Designing a minibinder against a HicB family antitoxin

The starting design is a 74-residue minibinder that lays its first helix, its first strand and nearby loops against a type II toxin-antitoxin system HicB family antitoxin from Bacillota. Every structure and binding outcome described here is computed rather than measured.

Target sequence: MYKDVYIFPAIFDYADDGISIEFPDLPGCLSCASTDEEALYMAQDVLKGFLVCMEKENEEIPKPTPLKDIKEEENQRAVLIEVCVASLREKNKNKFVKKTLSIPYYLNVEAERAGINFSQALQVALKEKLNIN

Starting binder sequence: DKEEKLKEIRKIALKFLRKARRENPDDKLFFFLRIKGGYPVMIAKNISISKKVVEEFEKKVGIKIEVIPYDYFV

The two are predicted to dock like this:
Amino acid sequence: MYKDVYIFPAIFDYADDGISIEFPDLPGCLSCASTDEEALYMAQDVLKGFLVCMEKENEEIPKPTPLKDIKEEENQRAVLIEVCVASLREKNKNKFVKKTLSIPYYLNVEAERAGINFSQALQVALKEKLNIN
Amino acid sequence: DKEEKLKEIRKIALKFLRKARRENPDDKLFFFLRIKGGYPVMIAKNISISKKVVEEFEKKVGIKIEVIPYDYFV
């Protein structure tokens, strides 16, 4: 079951040209920043987005490594990052997209005559095909 | 091996993210190296400016990258 709040350790890697941000438990969740303040902000944003994407793909979200078990290299610092994903999850759920479709002329005429909401009808049909309520 | 190659790709991606950030200080940049499907995605506030850096990255690692607007996520 997916949570509303997650806490994961990030690694801030301080280079001459900025700060690299990655998450040991979430390979491929990457960002960067120029200052510690920005790094904290960017780490929160990338973590939130990555977790919501994992949820959408039904991927198992791994257990975070305890901060004390994270090995820091010379120019690295481990930082706990807390995020709430509920607002982003809800925003994505309520998004609408436009689709341009072609349908037979006779169906268009009949559907318009009957006052059918094309968007609603399509949503019902898709939910049935996907076995969603 | 495959895991070591992916680790190297992530190091290169972080370097390119820092480069893109320096060229566009107000941009919000991340890579998602998606576990499923393996499609790396760059999230950028200013997609047109970041495209140059993405093309350099694609040449170096041989992977196609999708760039998505930052406002899509916030």

On the binder's helix, Leu14 and Leu17 cover target Leu30, Arg18 and Arg22 form salt bridges with target Asp17, and Arg21 pairs with target Glu38. The binder's strand sets Phe30 and Phe32 against a target helix. Each step changes the best design so far and is judged against it; only improvements are carried forward.

The first step is R18E+F32Y. Binder Arg18 pairs with target Asp17 and hydrogen-bonds to Ser20, while binder Phe32 rests on target Val46, Gly49, Phe50 and Cys53. Predicted binding is greatly reduced, and no reliable pose emerges. An acid facing Asp17 and a hydroxyl in a nonpolar patch could both contribute.

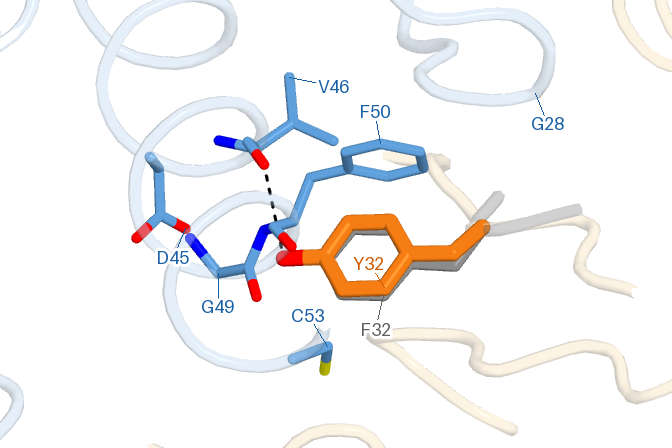
F32Y near target Val46, Gly49, Phe50 and Cys53, with the old side chain gray, the new one orange and target residues blue. Each close-up shows one of several predicted models, with close polar atoms joined by dashes; a bond that most other predictions lack is treated as absent in the text.

F32I+F73N changes the same strand phenylalanine and another in a loop, both touching target Cys53. Predicted binding is essentially unchanged. Ile32 still meets target Val46, Gly49 and Phe50, binder Ile43 now covers target Cys53, and Asn73 hydrogen-bonds to target Lys56 and Lys93. The patch appears to accept a nonpolar side chain without a ring.

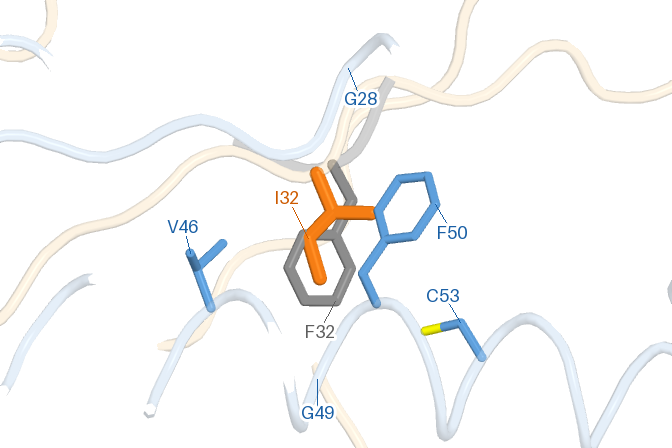
F32I beside target Val46, Gly49, Phe50 and Cys53.

L33A+Y70L alters two loop residues: Leu33 shares a backbone hydrogen bond with target Gly28, and Tyr70 hydrogen-bonds to target Asp45. The variant is a poorer predicted binder. Ala33 keeps the backbone bond, but Leu70 makes no lasting contact. Losing the tyrosine's bond may be the cost, although the smaller side chain at 33 could also matter.

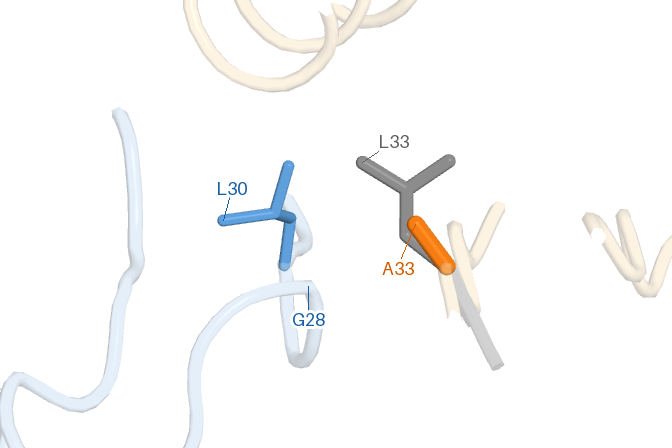
L33A beside target Gly28 and Leu30.

Next, F32Y alone adds a hydroxyl to the ring lying on target Val46, Gly49, Phe50 and Cys53. This is predicted to impair binding, and the binder cannot be placed with confidence. The patch probably offers the hydroxyl no partner to replace the water it must shed.

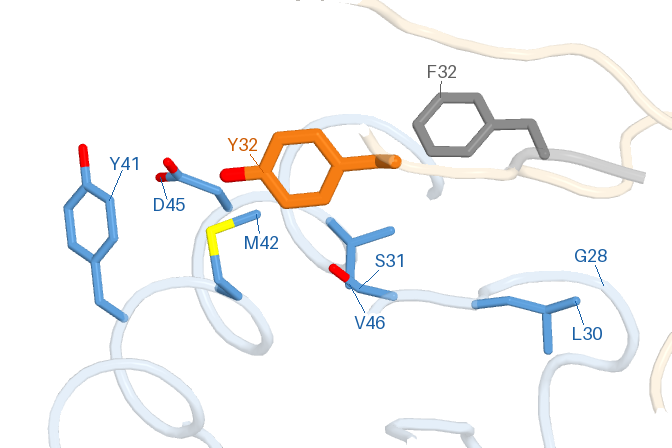
The F32Y variant laid onto the earlier design's pose, with target Leu30, Met42, Asp45 and Val46.

F31L+L33A replaces strand residue Phe31, which touches target Leu30, and Leu33, bonded through its backbone to target Gly28. The pair is computed to be unfavorable. The backbone bond survives, but Leu31 only grazes target Gly28, Cys29 and Leu30. Looser packing is a plausible cause, though neither substitution is tested alone.

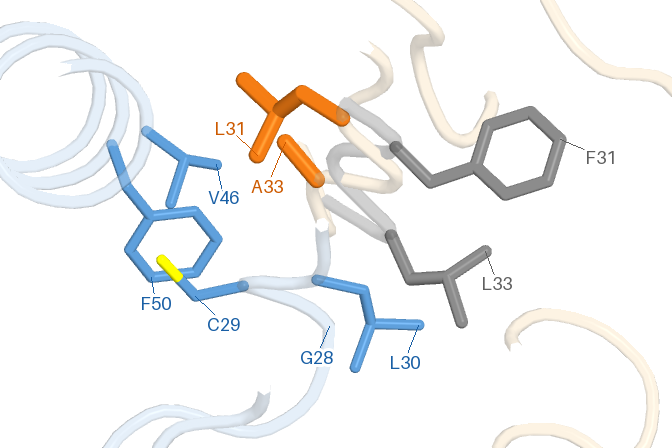
F31L+L33A near target Gly28, Cys29 and Leu30.

R34F replaces a loop arginine that forms salt bridges with target Glu57 and Glu59. Predicted binding stays about the same. Phe34 settles against target Phe50 and Cys53, so nonpolar contact may compensate for the lost charge pairs.

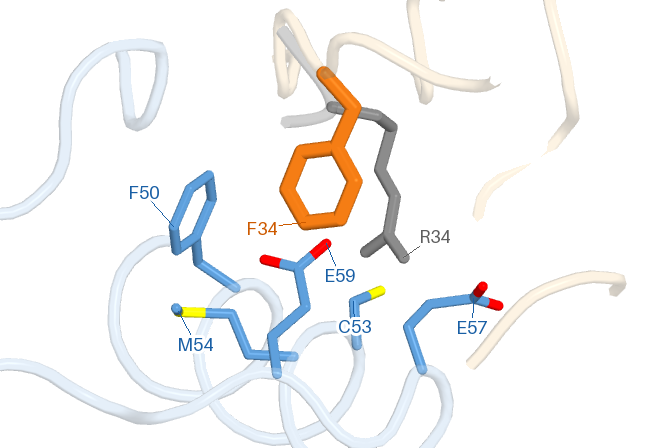
R34F among target Phe50, Cys53, Glu57 and Glu59.

R21N+R34I changes that arginine along with Arg21, which lies on target Cys32 and pairs with Glu38. Predicted binding is again little changed. Asn21 still touches Cys32, Ile34 finds no steady partner, and binder Lys28 takes up a salt bridge with target Glu38. Both arginines seem replaceable, perhaps helped by this compensation.

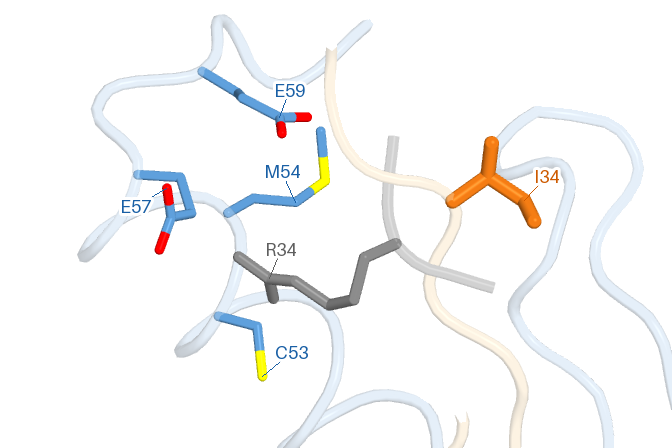
R34I near target Cys53, Met54, Glu57 and Glu59.

L17P changes a helix leucine nestled against target Leu30, Ser31 and Cys32. Predicted binding is reduced, with no dependable pose. Proline lacks the backbone amide hydrogen that a helix uses, so it likely distorts the helix as well as removing the leucine's packing.

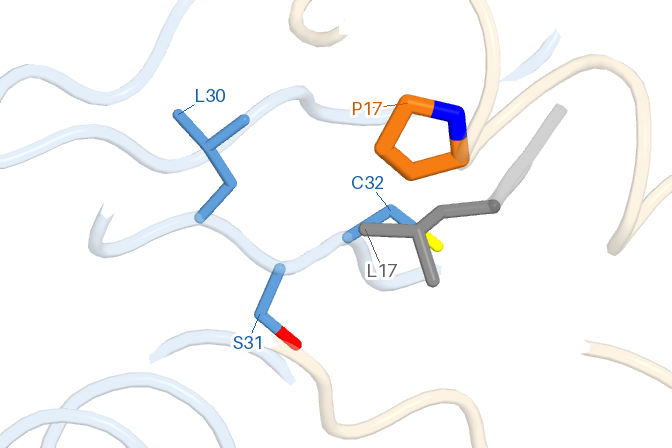
L17P beside target Leu30, Ser31 and Cys32.

K28P puts proline in a loop, where Lys28 leans on target Tyr41. The substitution is computed to be roughly neutral. Pro28 touches target Met42 instead, and the loop presumably accommodates proline more easily than the helix does.

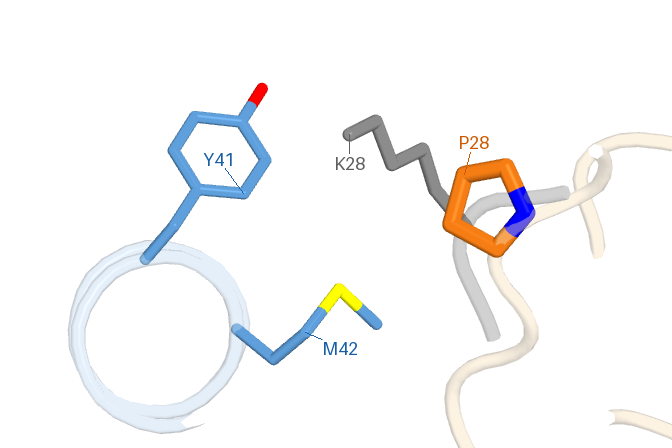
K28P beside target Tyr41 and Met42.

F30V shortens a strand residue that contacts target Asp45 and Val46. The variant is a comparable predicted binder. Val30 retains only Val46, while binder Arg18 gains contact with target Ala15. The aromatic ring appears unnecessary here.

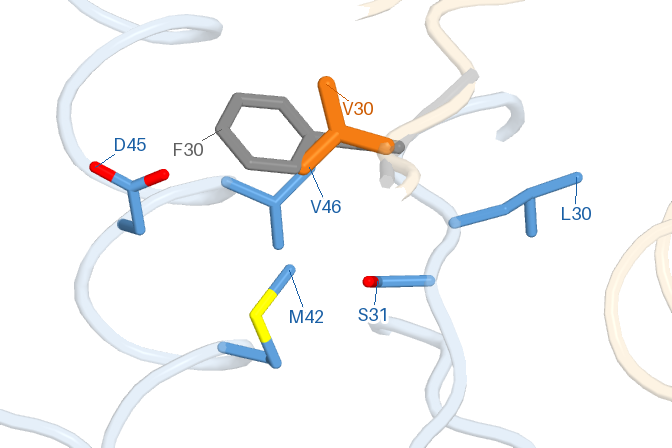
F30V near target Met42, Asp45 and Val46.

I35K changes a loop residue with no steady target contact. Predicted binding is improved, and I35K is carried forward. Lys35 has no steady partner either, and although binder Arg18 now touches target Ala15, that also happens with the neutral F30V. The contacts do not explain the gain; longer-range attraction to target Glu59 is one possibility.

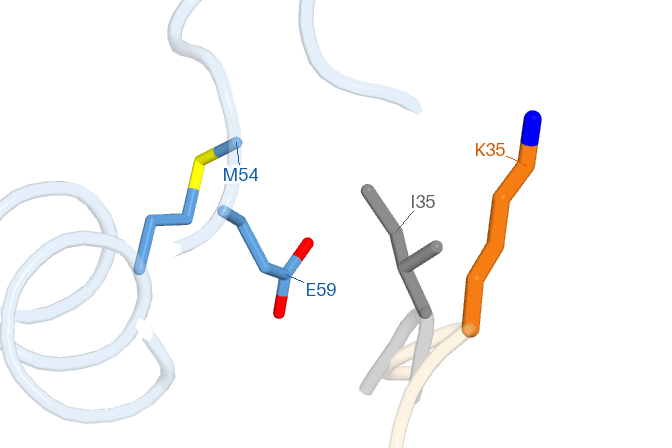
I35K with target Met54 and Glu59.

Y72E+V74N alters the binder's tail, where Tyr72 brushes target Asn92 and the Val74 backbone hydrogen-bonds to target Lys91. Predicted binding is effectively unchanged from the I35K design. Glu72 skims target Lys95, Asn74 keeps the backbone bond, and binder Lys28 hydrogen-bonds to target Tyr41. These tail side chains probably contribute little.

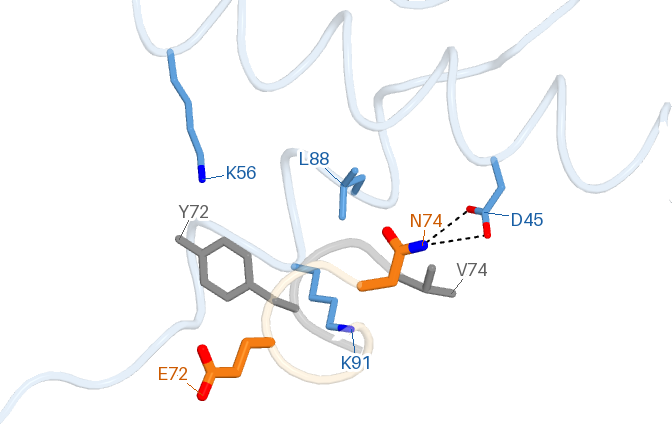
Y72E+V74N with target Asp45, Lys56, Leu88 and Lys91.

R21I+R22F replaces the helix arginines paired with target Glu38 and Asp17, respectively. The result is a far poorer predicted binder, without a trustworthy pose. Since the earlier variant with Asn21 tolerates losing that charge, the likelier causes are the loss of Arg22 or the placement of hydrophobic groups beside acids.

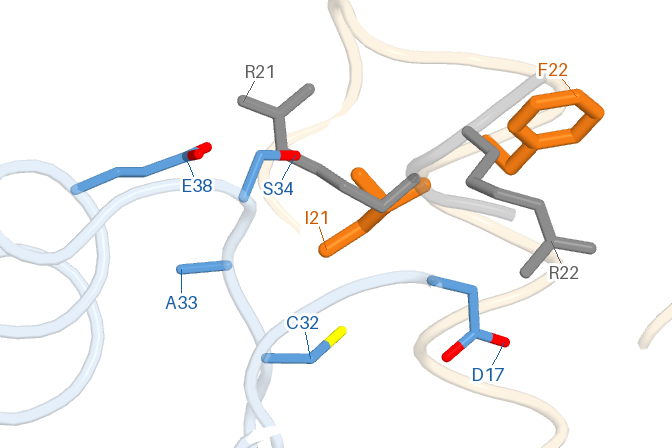
R21I+R22F near target Asp17, Cys32 and Glu38.

F31K+F32Y changes neighboring strand residues. In the best design so far, Phe31 touches target Leu30 and shares a backbone hydrogen bond with it, while Phe32 covers its patch on the target helix. The pair is computed to be strongly unfavorable. The binder shifts: Lys31 pairs with target Asp45, Tyr32 retains only target Val46, and binder Leu29 loses its backbone bond to target Ser31. F32Y is already unfavorable alone, and the lysine may compound this by pulling the strand out of place.

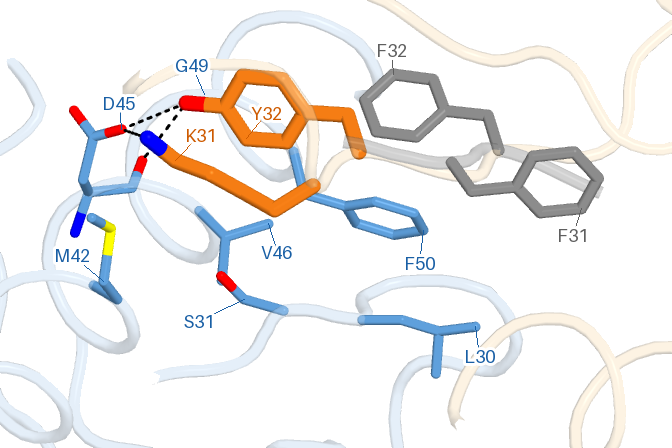
F31K+F32Y, with the old binder laid onto the new pose, near target Leu30, Ser31, Asp45 and Val46.

L17I exchanges the helix leucine on target Leu30, Ser31 and Cys32 for its isomer. This is predicted to impair binding. Ile17 loses Ser31 and binder Arg18 leaves target Ala15, although binder Asp71 gains a backbone bond to target Lys95. As with proline, the result suggests that leucine's shape and helix preference matter here.

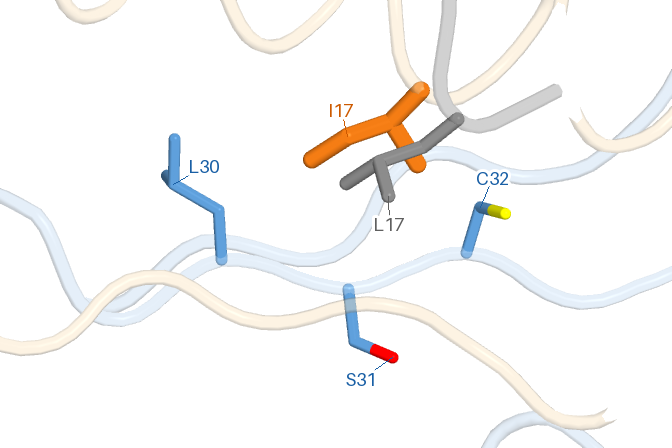
L17I beside target Leu30, Ser31 and Cys32.

E8R+F30M changes Glu8, a helix residue without steady target contact, and Phe30, now resting on target Met42, Asp45 and Val46. The variant is a better predicted binder, and both substitutions are kept. Met30 holds the same partners, Arg8 has none, and binder Arg10 gains contact with target Gly28. Flexible methionine may fit better, or added positive charge may suit the acidic target; this step cannot separate the two.

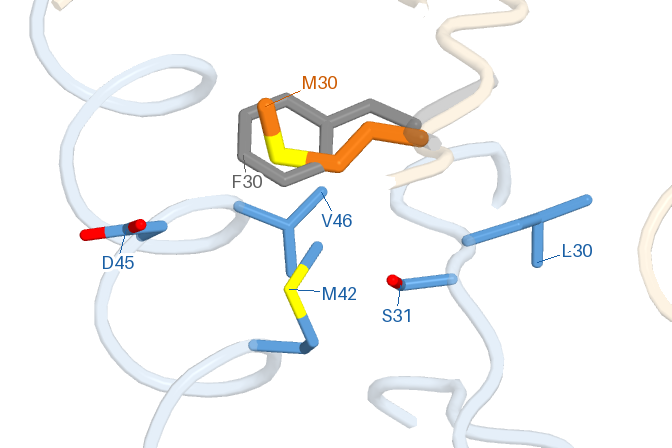
F30M against target Met42, Asp45 and Val46.

A13I+R21K alters the helix, where Ala13 scarcely reaches target Leu30 and Arg21 engages target Cys32, Ser34 and Glu38. The pair is computed to be favorable and is kept. Ile13 packs against Leu30, while Lys21 retains Cys32 and the Glu38 salt bridge but drops the hydrogen bond to Ser34. Binder Phe31 no longer packs against target Leu30, though their backbone bond remains. Fuller coverage of Leu30 by the helix is a plausible reason, but neither substitution is isolated.

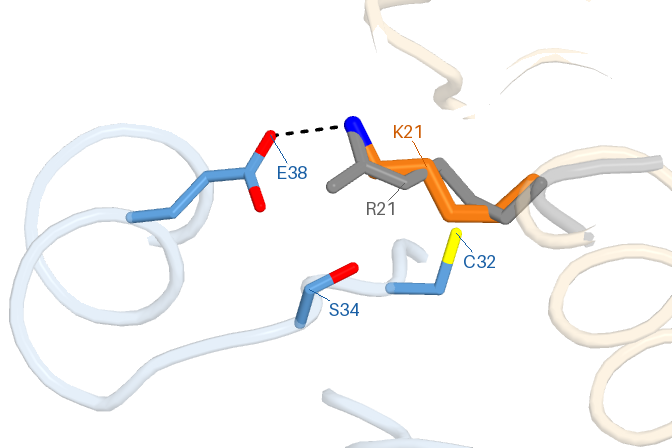
R21K beside target Cys32, Ser34 and Glu38.

The best design overall carries E8R+A13I+R21K+F30M+I35K. It is a far better predicted binder than the starting design, with a confidently modelled interface.

Final binder sequence: DKEEKLKRIRKIILKFLRKAKRENPDDKLMFFLRKKGGYPVMIAKNISISKKVVEEFEKKVGIKIEVIPYDYFV

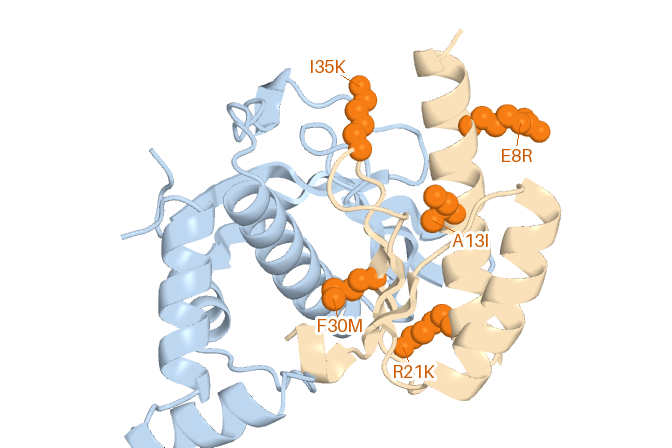
The final complex, with the target pale blue, the binder pale orange and side chains that differ from the start as orange spheres.

Against this target, the predictions favor a nonpolar center bordered by positive charge. Binder Ile13, Leu14 and Leu17 cover target Leu30, with leucine preferred at 17. The backbone at binder positions 29, 31 and 33 hydrogen-bonds to target Ser31, Leu30 and Gly28. Facing the target helix, position 30 accepts several hydrophobic side chains, and position 32 suits phenylalanine or possibly isoleucine. At the rim, the favored design keeps Arg18 and Arg22 beside target Asp17, Lys21 beside target Glu38, and Tyr70 bonded to target Asp45, though none is tested alone. Lysine is favored over isoleucine at 35, while positions 28, 34, 72 and 74 are tolerant.

The predictions argue against tyrosine at 32 and proline or isoleucine at 17. Less certainly, because the evidence comes from paired substitutions, they also disfavor an acid at 18, hydrophobic residues at both 21 and 22, lysine or leucine at 31, alanine at 33 and leucine at 70.